Fitting a nanobody to a Photobacterium Se/S carrier protein-like domain

How does a binder cover a surface where greasy side chains sit among charges of both signs? It has to shield the hydrocarbon while giving a partner to any polar group it takes away from water. That is the problem posed by this patch of helices and loops on a putative Se/S carrier protein-like domain-containing protein from Photobacterium. All structures and binding effects here are computed, and none is measured.

Target: MEDSVTYIITFNSSHQALKAESKLKKAALLPKLISSPRAISSKCGFCIALEKCDWPNMTDTLKQLNVEYTHLYTRKLLNGVKHYDQQD

Starting nanobody: QVQLVESGGGLVQAGGSLRLSCAASGSILGFVMMGWYRQAPGKERELVAAIFTDGDTDYADSVKGRFTISRDNAKNTVYLQMNSLKPEDTAVYYCNFLSVIRSPLLYQAISYWGKGTPVTVSS

A model of the two together, with the target as the first chain:
Amino acid sequence: MEDSVTYIITFNSSHQALKAESKLKKAALLPKLISSPRAISSKCGFCIALEKCDWPNMTDTLKQLNVEYTHLYTRKLLNGVKHYDQQD
Amino acid sequence: QVQLVESGGGLVQAGGSLRLSCAASGSILGFVMMGWYRQAPGKERELVAAIFTDGDTDYADSVKGRFTISRDNAKNTVYLQMNSLKPEDTAVYYCNFLSVIRSPLLYQAISYWGKGTPVTVSS
């Protein structure tokens, strides 16, 4: 059984989230602006979801794109239950 | 195999200028961004400047107004013009190309890094 993995990026403000979305769109990464999941403490009510792909380290990719953010999480579905792990 | 070759580094006095070049050997499909990073001794590698395929640029605050990134897509080459250099600009400078390939069966991001070119700015 393969797990579904998504990156969740949190922000300090809606302005930070919108700037990040713009940069990620320019890099063709298909960001999805979502409401912050209940399991994640976020100062901003919005997060960005990205589907994991065959990347090097996601933190390094965010640095390469000069994306400002607060925290990076992975979200996994294990037997239909969402699990969030903070990566930074 | 894609290789990135940096050139133009060296020793320069404060207030001087250098122009860095980075050329890619071979074809890069799906590239979305080219950039310059630097790493000073004992410090983490940091973004200096990036240029996207649409021409938008992004700069570290410490270099805004002094450094200019540009590209020549016909030659797969990115440049960094560094003016008004300061001793704190001393570092090894690395170029980076980022590719994103998207298809129904493959979604892949690939980073290509150069070996680095040292820049020393003496006071």
């Amino acid at each position: 059984m393969e797990d579904s993995v998504t990156y969740i990026i949190t922000f300090n403000s809606s302005h930070q989230a919108l700037k990040a979305e713009s940069k990620l769109k320019k890099a063709a990464l298909l960001p999805k602006l979502i409401s912050s999941p209940r399991a994640i403490s976020s100062k901003c009510g919005f997060c960005i979801a990205l589907e994991k792909c065959d990347w090097p380290n996601m933190t390094d990719t965010l640095k390469q794109l000069n994306v400002e953010y607060t925290h990076l999480y992975t979200r996994k579905l294990l037997n239909g239950v969402k699990h969030y792990d903070q990566q930074d | 195999q894609v290789q990135l070759v940096e050139s133009g580094g060296g020793l320069v006095q404060a207030g001087g200028s250098l122009r860095l070049s980075c050329a890619a050997s071979g074809s890069i499909l799906g590239f979305v961004m080219m950039g310059w990073y630097r790493q000073a001794p004992g410090k983490e590698r940091e973004l200096v400047a990036a240029i996207f395929t649409d021409g938008d640029t992004d700069y570290a605050d410490s270099v805004k107004g002094r450094f200019t990134i540009s590209r020549d897509n016909a030659k797969n080459t990115v440049y960094l013009q560094m003016n008004s250099l300061k001793p704190e600009d001393t570092a090894v400078y690395y170029c980076n190309f980022l590719s994103v390939i998207r298809s129904p069966l493959l979604y892949q991001a690939i980073s290509y890094w150069g070996k680095g070119t040292p820049v020393t700015v003496s006071s």

Numbering runs sequentially along each chain, without an antibody scheme. Replacements are always in the binder, and each candidate is made from and compared with the incumbent, the best design so far. Both chains have a D54, so watch which is meant.

1. The replacements are V32R, M33I, R102Y and S111N. On the target, V32 touches A27, M33 meets Q64 and L65, R102 hydrogen-bonds to the A28 backbone and lies against L30, and S111 bonds to Q64. The calculation disfavors this candidate. It yields no reliable binding geometry, so the cause cannot be traced.

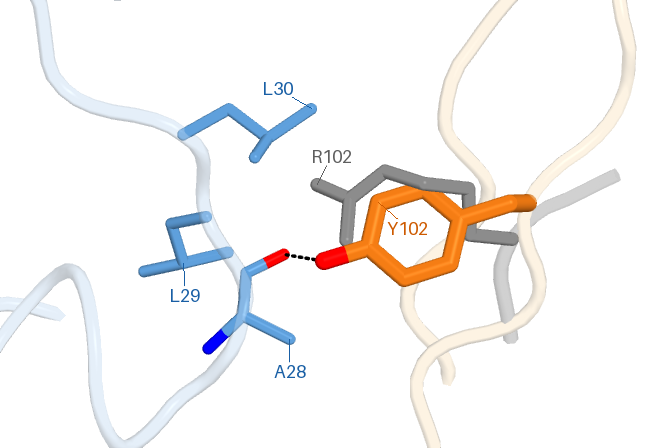
R102Y near target A28, L29 and L30, with the old side chain gray, the new one orange and target residues blue. The close-ups each come from a single predicted structure, whose polar contacts are dashed; the text follows the consensus of the predictions, so the two can differ.

2. V100T, Y107F, A109Q and S111D come together. V100 rests on target A28 and L29, Y107 touches L29 and C53 and bonds to the target backbone, A109 meets W55, and S111 bonds to Q64. The set is disfavored, and its placement is uncertain. Phenylalanine lacks tyrosine's hydroxyl and threonine makes a greasy contact more polar, so either might contribute.

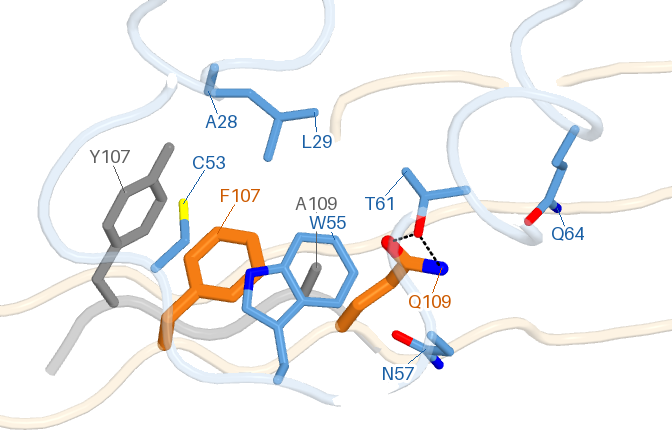
Y107F and A109Q among target L29, C53, W55 and T61.

3. This candidate carries D58L, Y107R and A109E. D58 forms a salt bridge with target K23 and a hydrogen bond with N66, while Y107 and A109 cover target L29, C53 and W55. The calculation prefers the incumbent and cannot settle on a complex for the variant. Adding charges beside that hydrophobic patch may be costly.

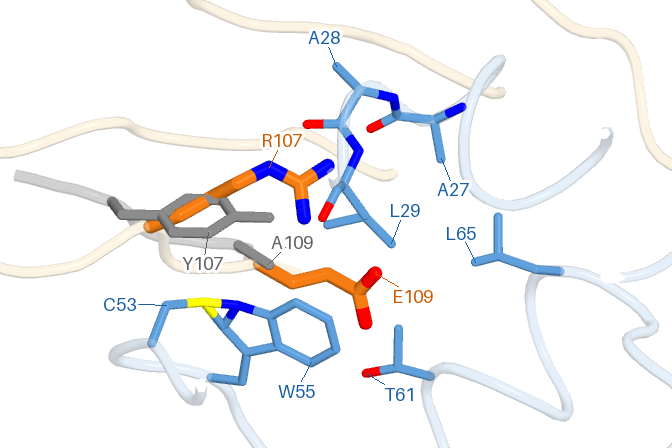
Y107R and A109E, laid onto the earlier pose, near target L29, C53 and W55.

4. M33A and F52L alter residues that both touch target L65, and R102Y alters the contact with target A28 and L30. The combination is disfavored. No dependable arrangement emerges, although smaller side chains at 33 and 52 could leave the target helix poorly covered.

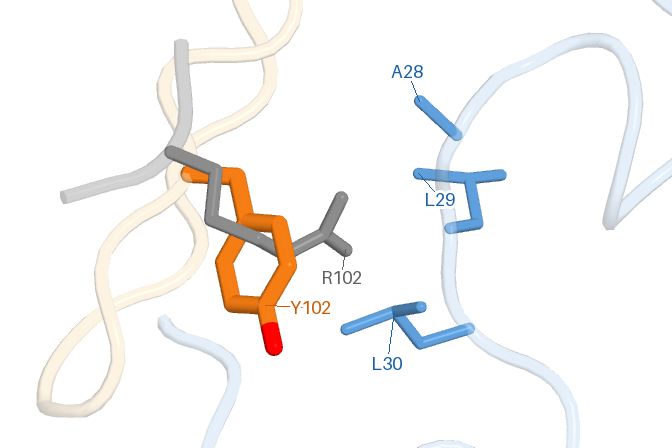
R102Y beside target A28, L29 and L30.

5. Here the changes are D54A, R102P, Y107D and Q108N. Binder D54 grazes target K26, R102 and Y107 line the target's A28 to L30 stretch, and Q108 bonds to target D54. The calculation disfavors them, leaving the docking unresolved. Proline's restriction of the CDR3 backbone is one suspect among several.

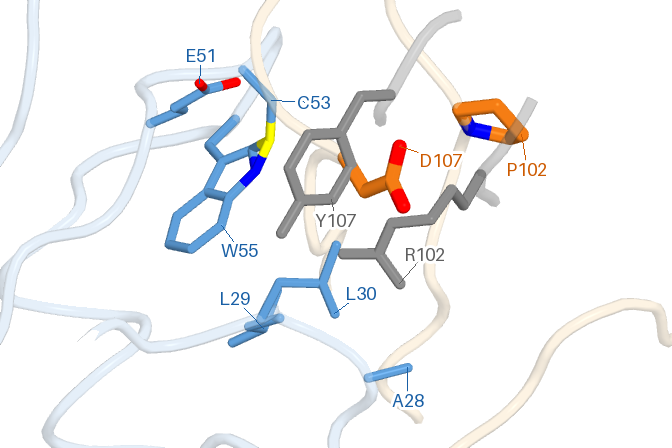
Y107D and R102P, superimposed on the earlier pose, near target A28, L29, L30 and C53.

6. V32T, N96L, V100W and R102V affect residues touching target A27, Q64 (only lightly), A28 with L29, and A28 with L30, respectively. This candidate is disfavored. Without a trustworthy model of the complex, crowding by the much larger tryptophan is only a guess.

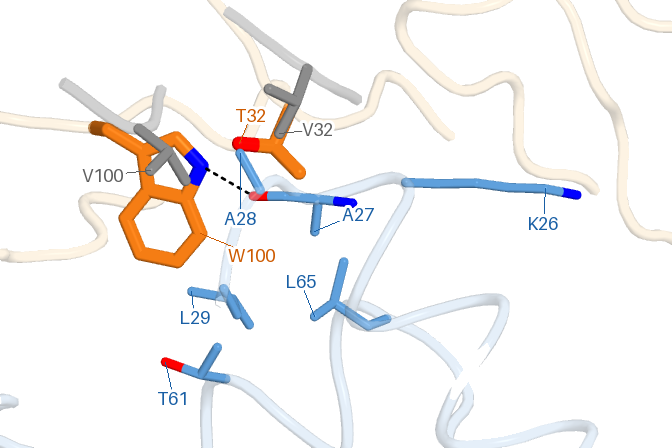
V100W and V32T beside target A27, A28 and L29.

7. L105R, A109Q and S111K all lie in CDR3. L105 has no consistent target contact, A109 touches target W55, and S111 bonds to target Q64. The calculation favors this candidate, which becomes the incumbent. Q109 keeps W55 and adds a hydrogen bond to target T61, K111 keeps Q64 and forms a salt bridge with target D60, and R105 merely brushes target K52. Binder Y107 loses its backbone bond to target D54. Longer side chains reaching polar partners on the helix probably explain the gain, though the credit cannot be divided. A109Q also appears in candidate 2, so it does not ensure a gain.

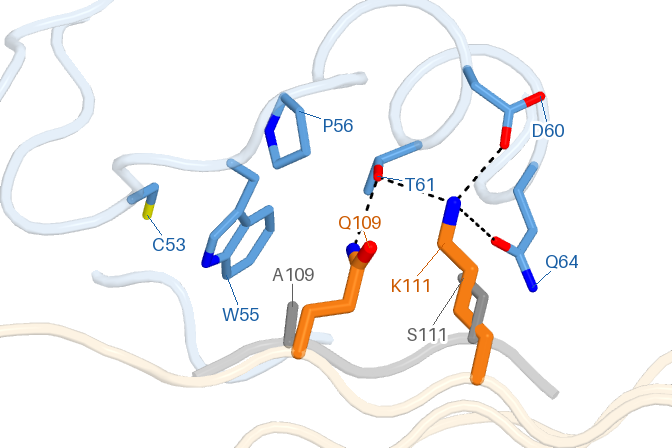
A109Q and S111K with target W55, D60, T61 and Q64.

8. Next come R105E, L106T and K111R. R105 skims target K52, L106 lies against target K52 and D54, and K111 engages target D60 and Q64. The result is strongly disfavored, with no credible placement. Arginine preserves the charge at 111, which puts more suspicion on the charge reversal at 105 or the shorter side chain at 106.

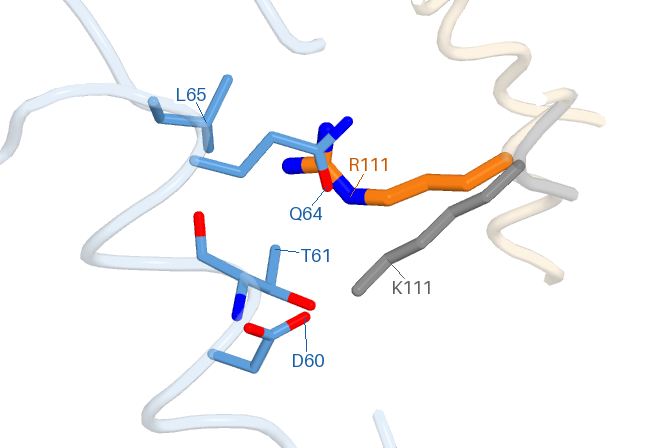
K111R, laid onto the earlier pose, near target D60, T61 and Q64.

9. F52P, D54E, R102H and Y107H span CDR2 and CDR3. In the incumbent, binder F52 and D54 both meet target K26, the latter through a salt bridge. R102 touches target L30, and Y107 touches target L29 and K52. The calculation disfavors the set and leaves its position in doubt. Proline could distort CDR2, but the other replacements cannot be cleared.

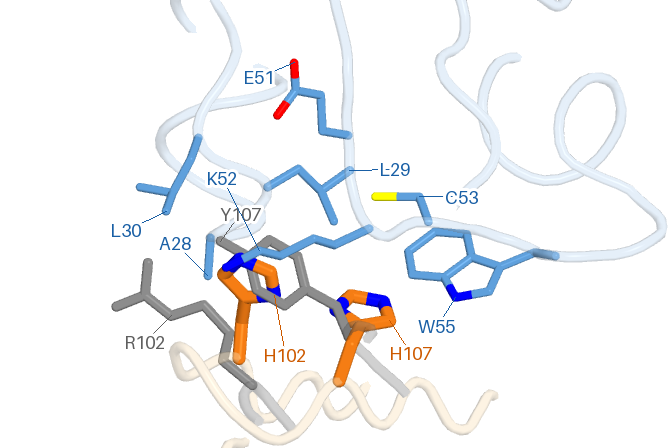
Y107H and R102H, overlaid on the earlier pose, near target L29, L30 and K52.

10. This candidate combines M33I, D58N, L98T and K111R. M33 and L98 touch target L65, D58 pairs with target K23 and N66, and K111 holds target D60 and Q64. It is favored and takes over as incumbent. I33 now meets target Q64, which T98 only grazes. N58 gives up the K23 salt bridge and bonds to the backbone of target K63 and Q64, plausibly because an amide can donate hydrogen bonds where a carboxylate cannot. R111 keeps its partners and adds target T61, while framework Y37 gains a bond to target D60. The richer polar network may be responsible, but M33I and K111R have each appeared in a disfavored set, so context matters.

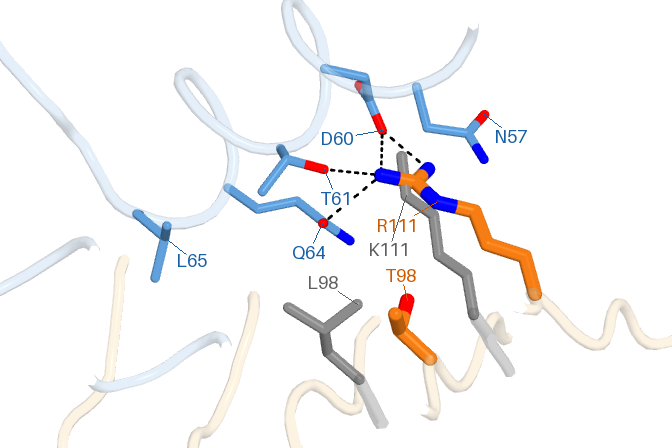
K111R and L98T with target D60, T61, Q64 and L65.

11. R102S is made alone, at a residue that now only lightly touches target A28 and L30. The calculation strongly disfavors it, and no convincing complex forms. Such faint contacts do not explain so large an effect. Arginine's reach or charge may help position CDR3, which would fit the earlier disfavored sets that replace it.

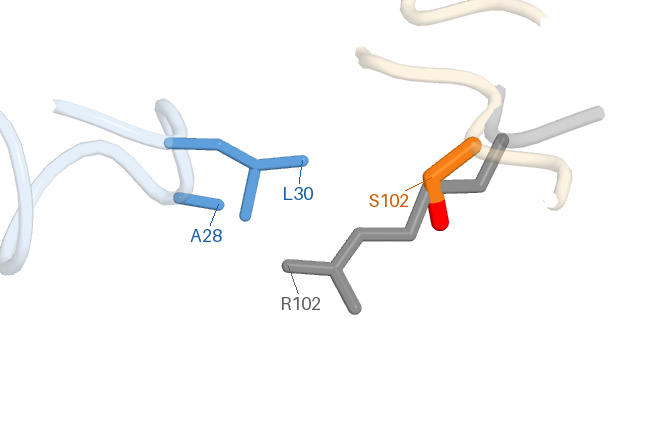
R102S beside target A28 and L30.

12. L106Y changes a leucine lying against target K52. The incumbent is favored over this variant. The tyrosine keeps K52 and reaches target E2, and binder residues 107 and 108 gain contacts with target D54. However, binder P104 loses its backbone bond to K52, and Y107 loses its side-chain contact there. The ring seems to shift the loop at a net cost.

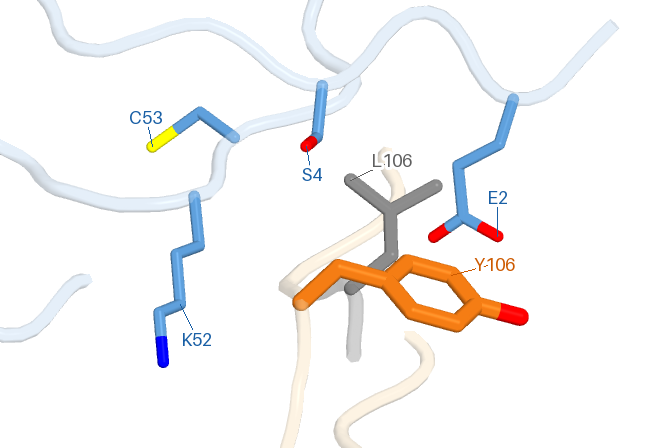
L106Y with target E2, S4, K52 and C53.

13. D54H replaces the binder aspartate that lies against target K26 and forms a salt bridge with it. This single change is heavily disfavored by the calculation. The binder can no longer be placed reliably, probably because histidine offers the lysine no negative charge. Exact fit may matter too, although the glutamate in candidate 9 is never tested alone.

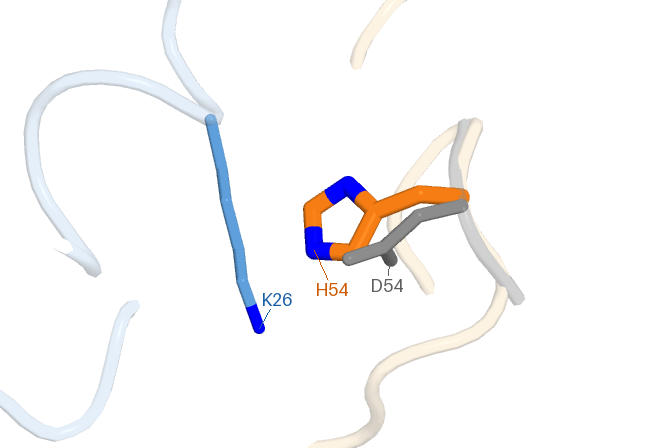
D54H, laid onto the earlier pose, beside target K26.

14. V32L, R102N and Y107R are combined. V32 touches target A27, R102 brushes target A28 and L30, and Y107 lies on target L30 and K52, with a backbone bond to K52. The calculation disfavors this by a wide margin. L32 retains A27, N102 just reaches A28, and R107 touches target L29 and L30 and adds bonds to the target backbone at E51 and D54. Elsewhere, binder F52, D54 and V100 lose close contact with target Q64, K26 and A28, respectively. Those losses may outweigh the new bonds, and candidate 11 makes the removal of R102 a suspect.

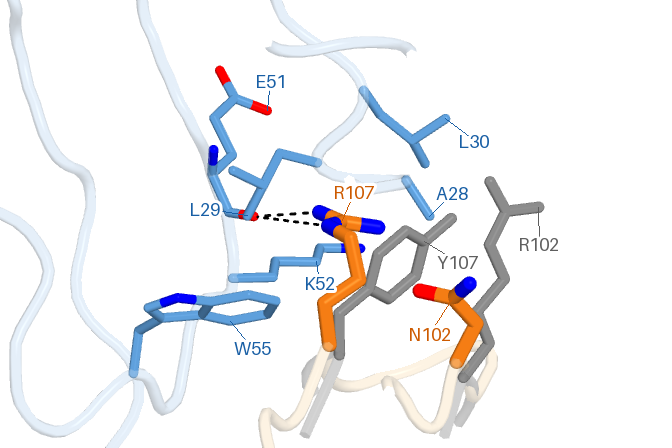
Y107R and R102N near target A28, L29, L30, E51 and K52.

15. Y107V alone replaces the ring resting on target L30 and K52. Favored by the calculation, it becomes the new incumbent. V107 touches target L30 and W55, and its backbone bonds to both target K52 and D54. Binder L106 and Q108 also engage target D54, although P104 loses its bond to K52 and R111 its bond to Q64. A compact, beta-branched side chain probably suits this strand-like pairing while filling the space beside W55. R107 makes the same backbone bonds in candidate 14, so they are not sufficient by themselves.

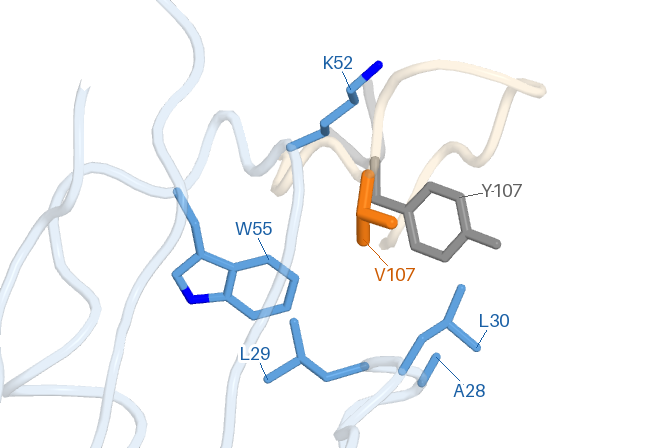
Y107V with target L30, K52 and W55.

16. The set is D54E, D56R, V100A and V107A. Both binder aspartates form salt bridges with target K26, while the valines flank target W55 and touch A28 and L30, respectively. It is strongly disfavored, and no clear binding mode survives. Arginine would be expected to repel K26, and the alanines could leave gaps around W55.

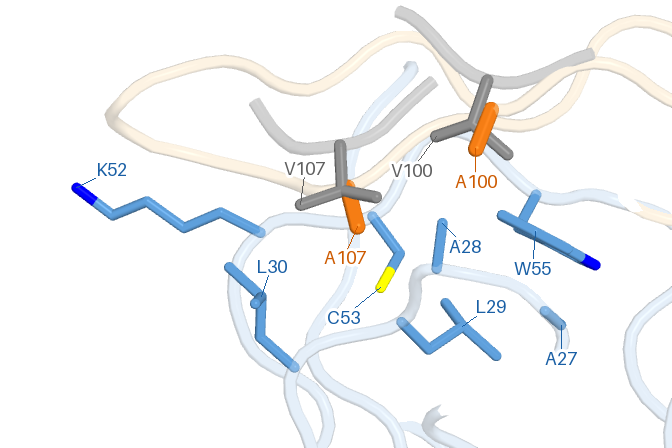
V107A and V100A, superimposed on the earlier pose, near target A28, L30 and W55.

17. R102P, R105I and R111F each exchange an arginine. R102 bonds to the target A28 backbone and touches L30, R105 grazes target K52, and R111 pairs with target D60. The calculation disfavors the trio sharply and gives no dependable structure. Phenylalanine cannot form the salt bridge, though losing R102 might be enough to account for the drop.

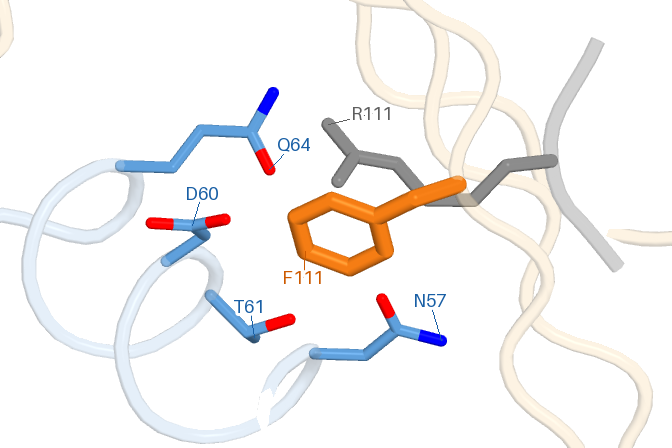
R111F near target N57, D60, T61 and Q64.

18. D54A, N58Y and R105S alter the binder's salt bridge to target K26, its bonds to the target K63 and Q64 backbone, and its light touch on target K52. This candidate is greatly disfavored, with its orientation undetermined. Losing the acid at 54 echoes candidate 13, and tyrosine is unlikely to reproduce asparagine's short-range bonds.

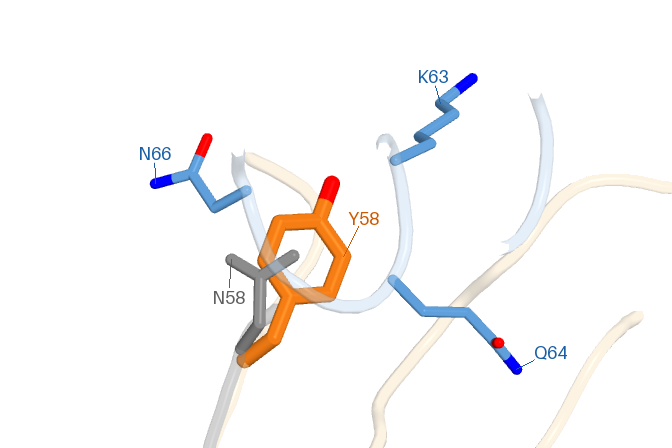
N58Y, laid onto the earlier pose, near target K63, Q64 and N66.

The best design overall is candidate 15, which carries M33I, D58N, L98T, L105R, Y107V, A109Q and S111R relative to the start. The calculation favors it far above the starting nanobody, with moderate confidence in the predicted interface.

Final nanobody: QVQLVESGGGLVQAGGSLRLSCAASGSILGFVIMGWYRQAPGKERELVAAIFTDGDTNYADSVKGRFTISRDNAKNTVYLQMNSLKPEDTAVYYCNFTSVIRSPRLVQQIRYWGKGTPVTVSS

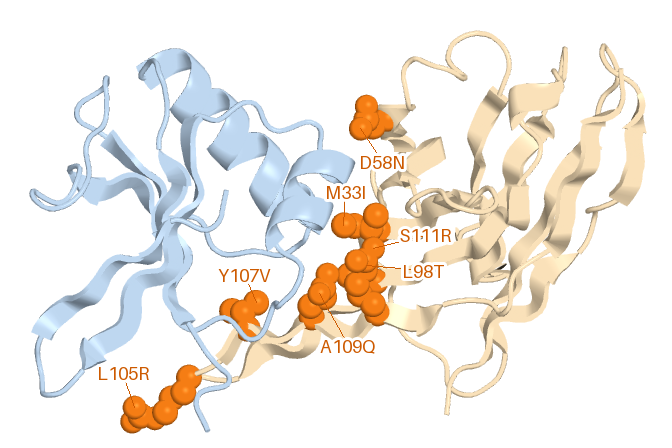
The final complex, with the target pale blue, the binder pale orange and side chains that differ from the start as orange spheres.

So what does this target want? The predictions favor a CDR3 whose backbone pairs with target K52 and D54, with compact hydrophobic side chains at binder 100 and 107 around target A28, L30 and W55. They favor keeping arginine at 102 and aspartate at binder 54, which joins D56 in meeting target K26. Single replacements make 54, 102, 106 and 107 the best-supported positions.

Along the target's D60 to L65 helix, the favored design offers glutamine at 109 for T61, a long positive side chain at 111 for D60, and asparagine at 58 for the backbone, with I33, Y37 and F52 covering the surface. Those replacements arrive in groups, so their individual value is less certain. The predictions argue against removing the acid at binder 54, trimming R102, or putting tyrosine at 106 or 107, and they give no reason to assume that an extra contact improves a design.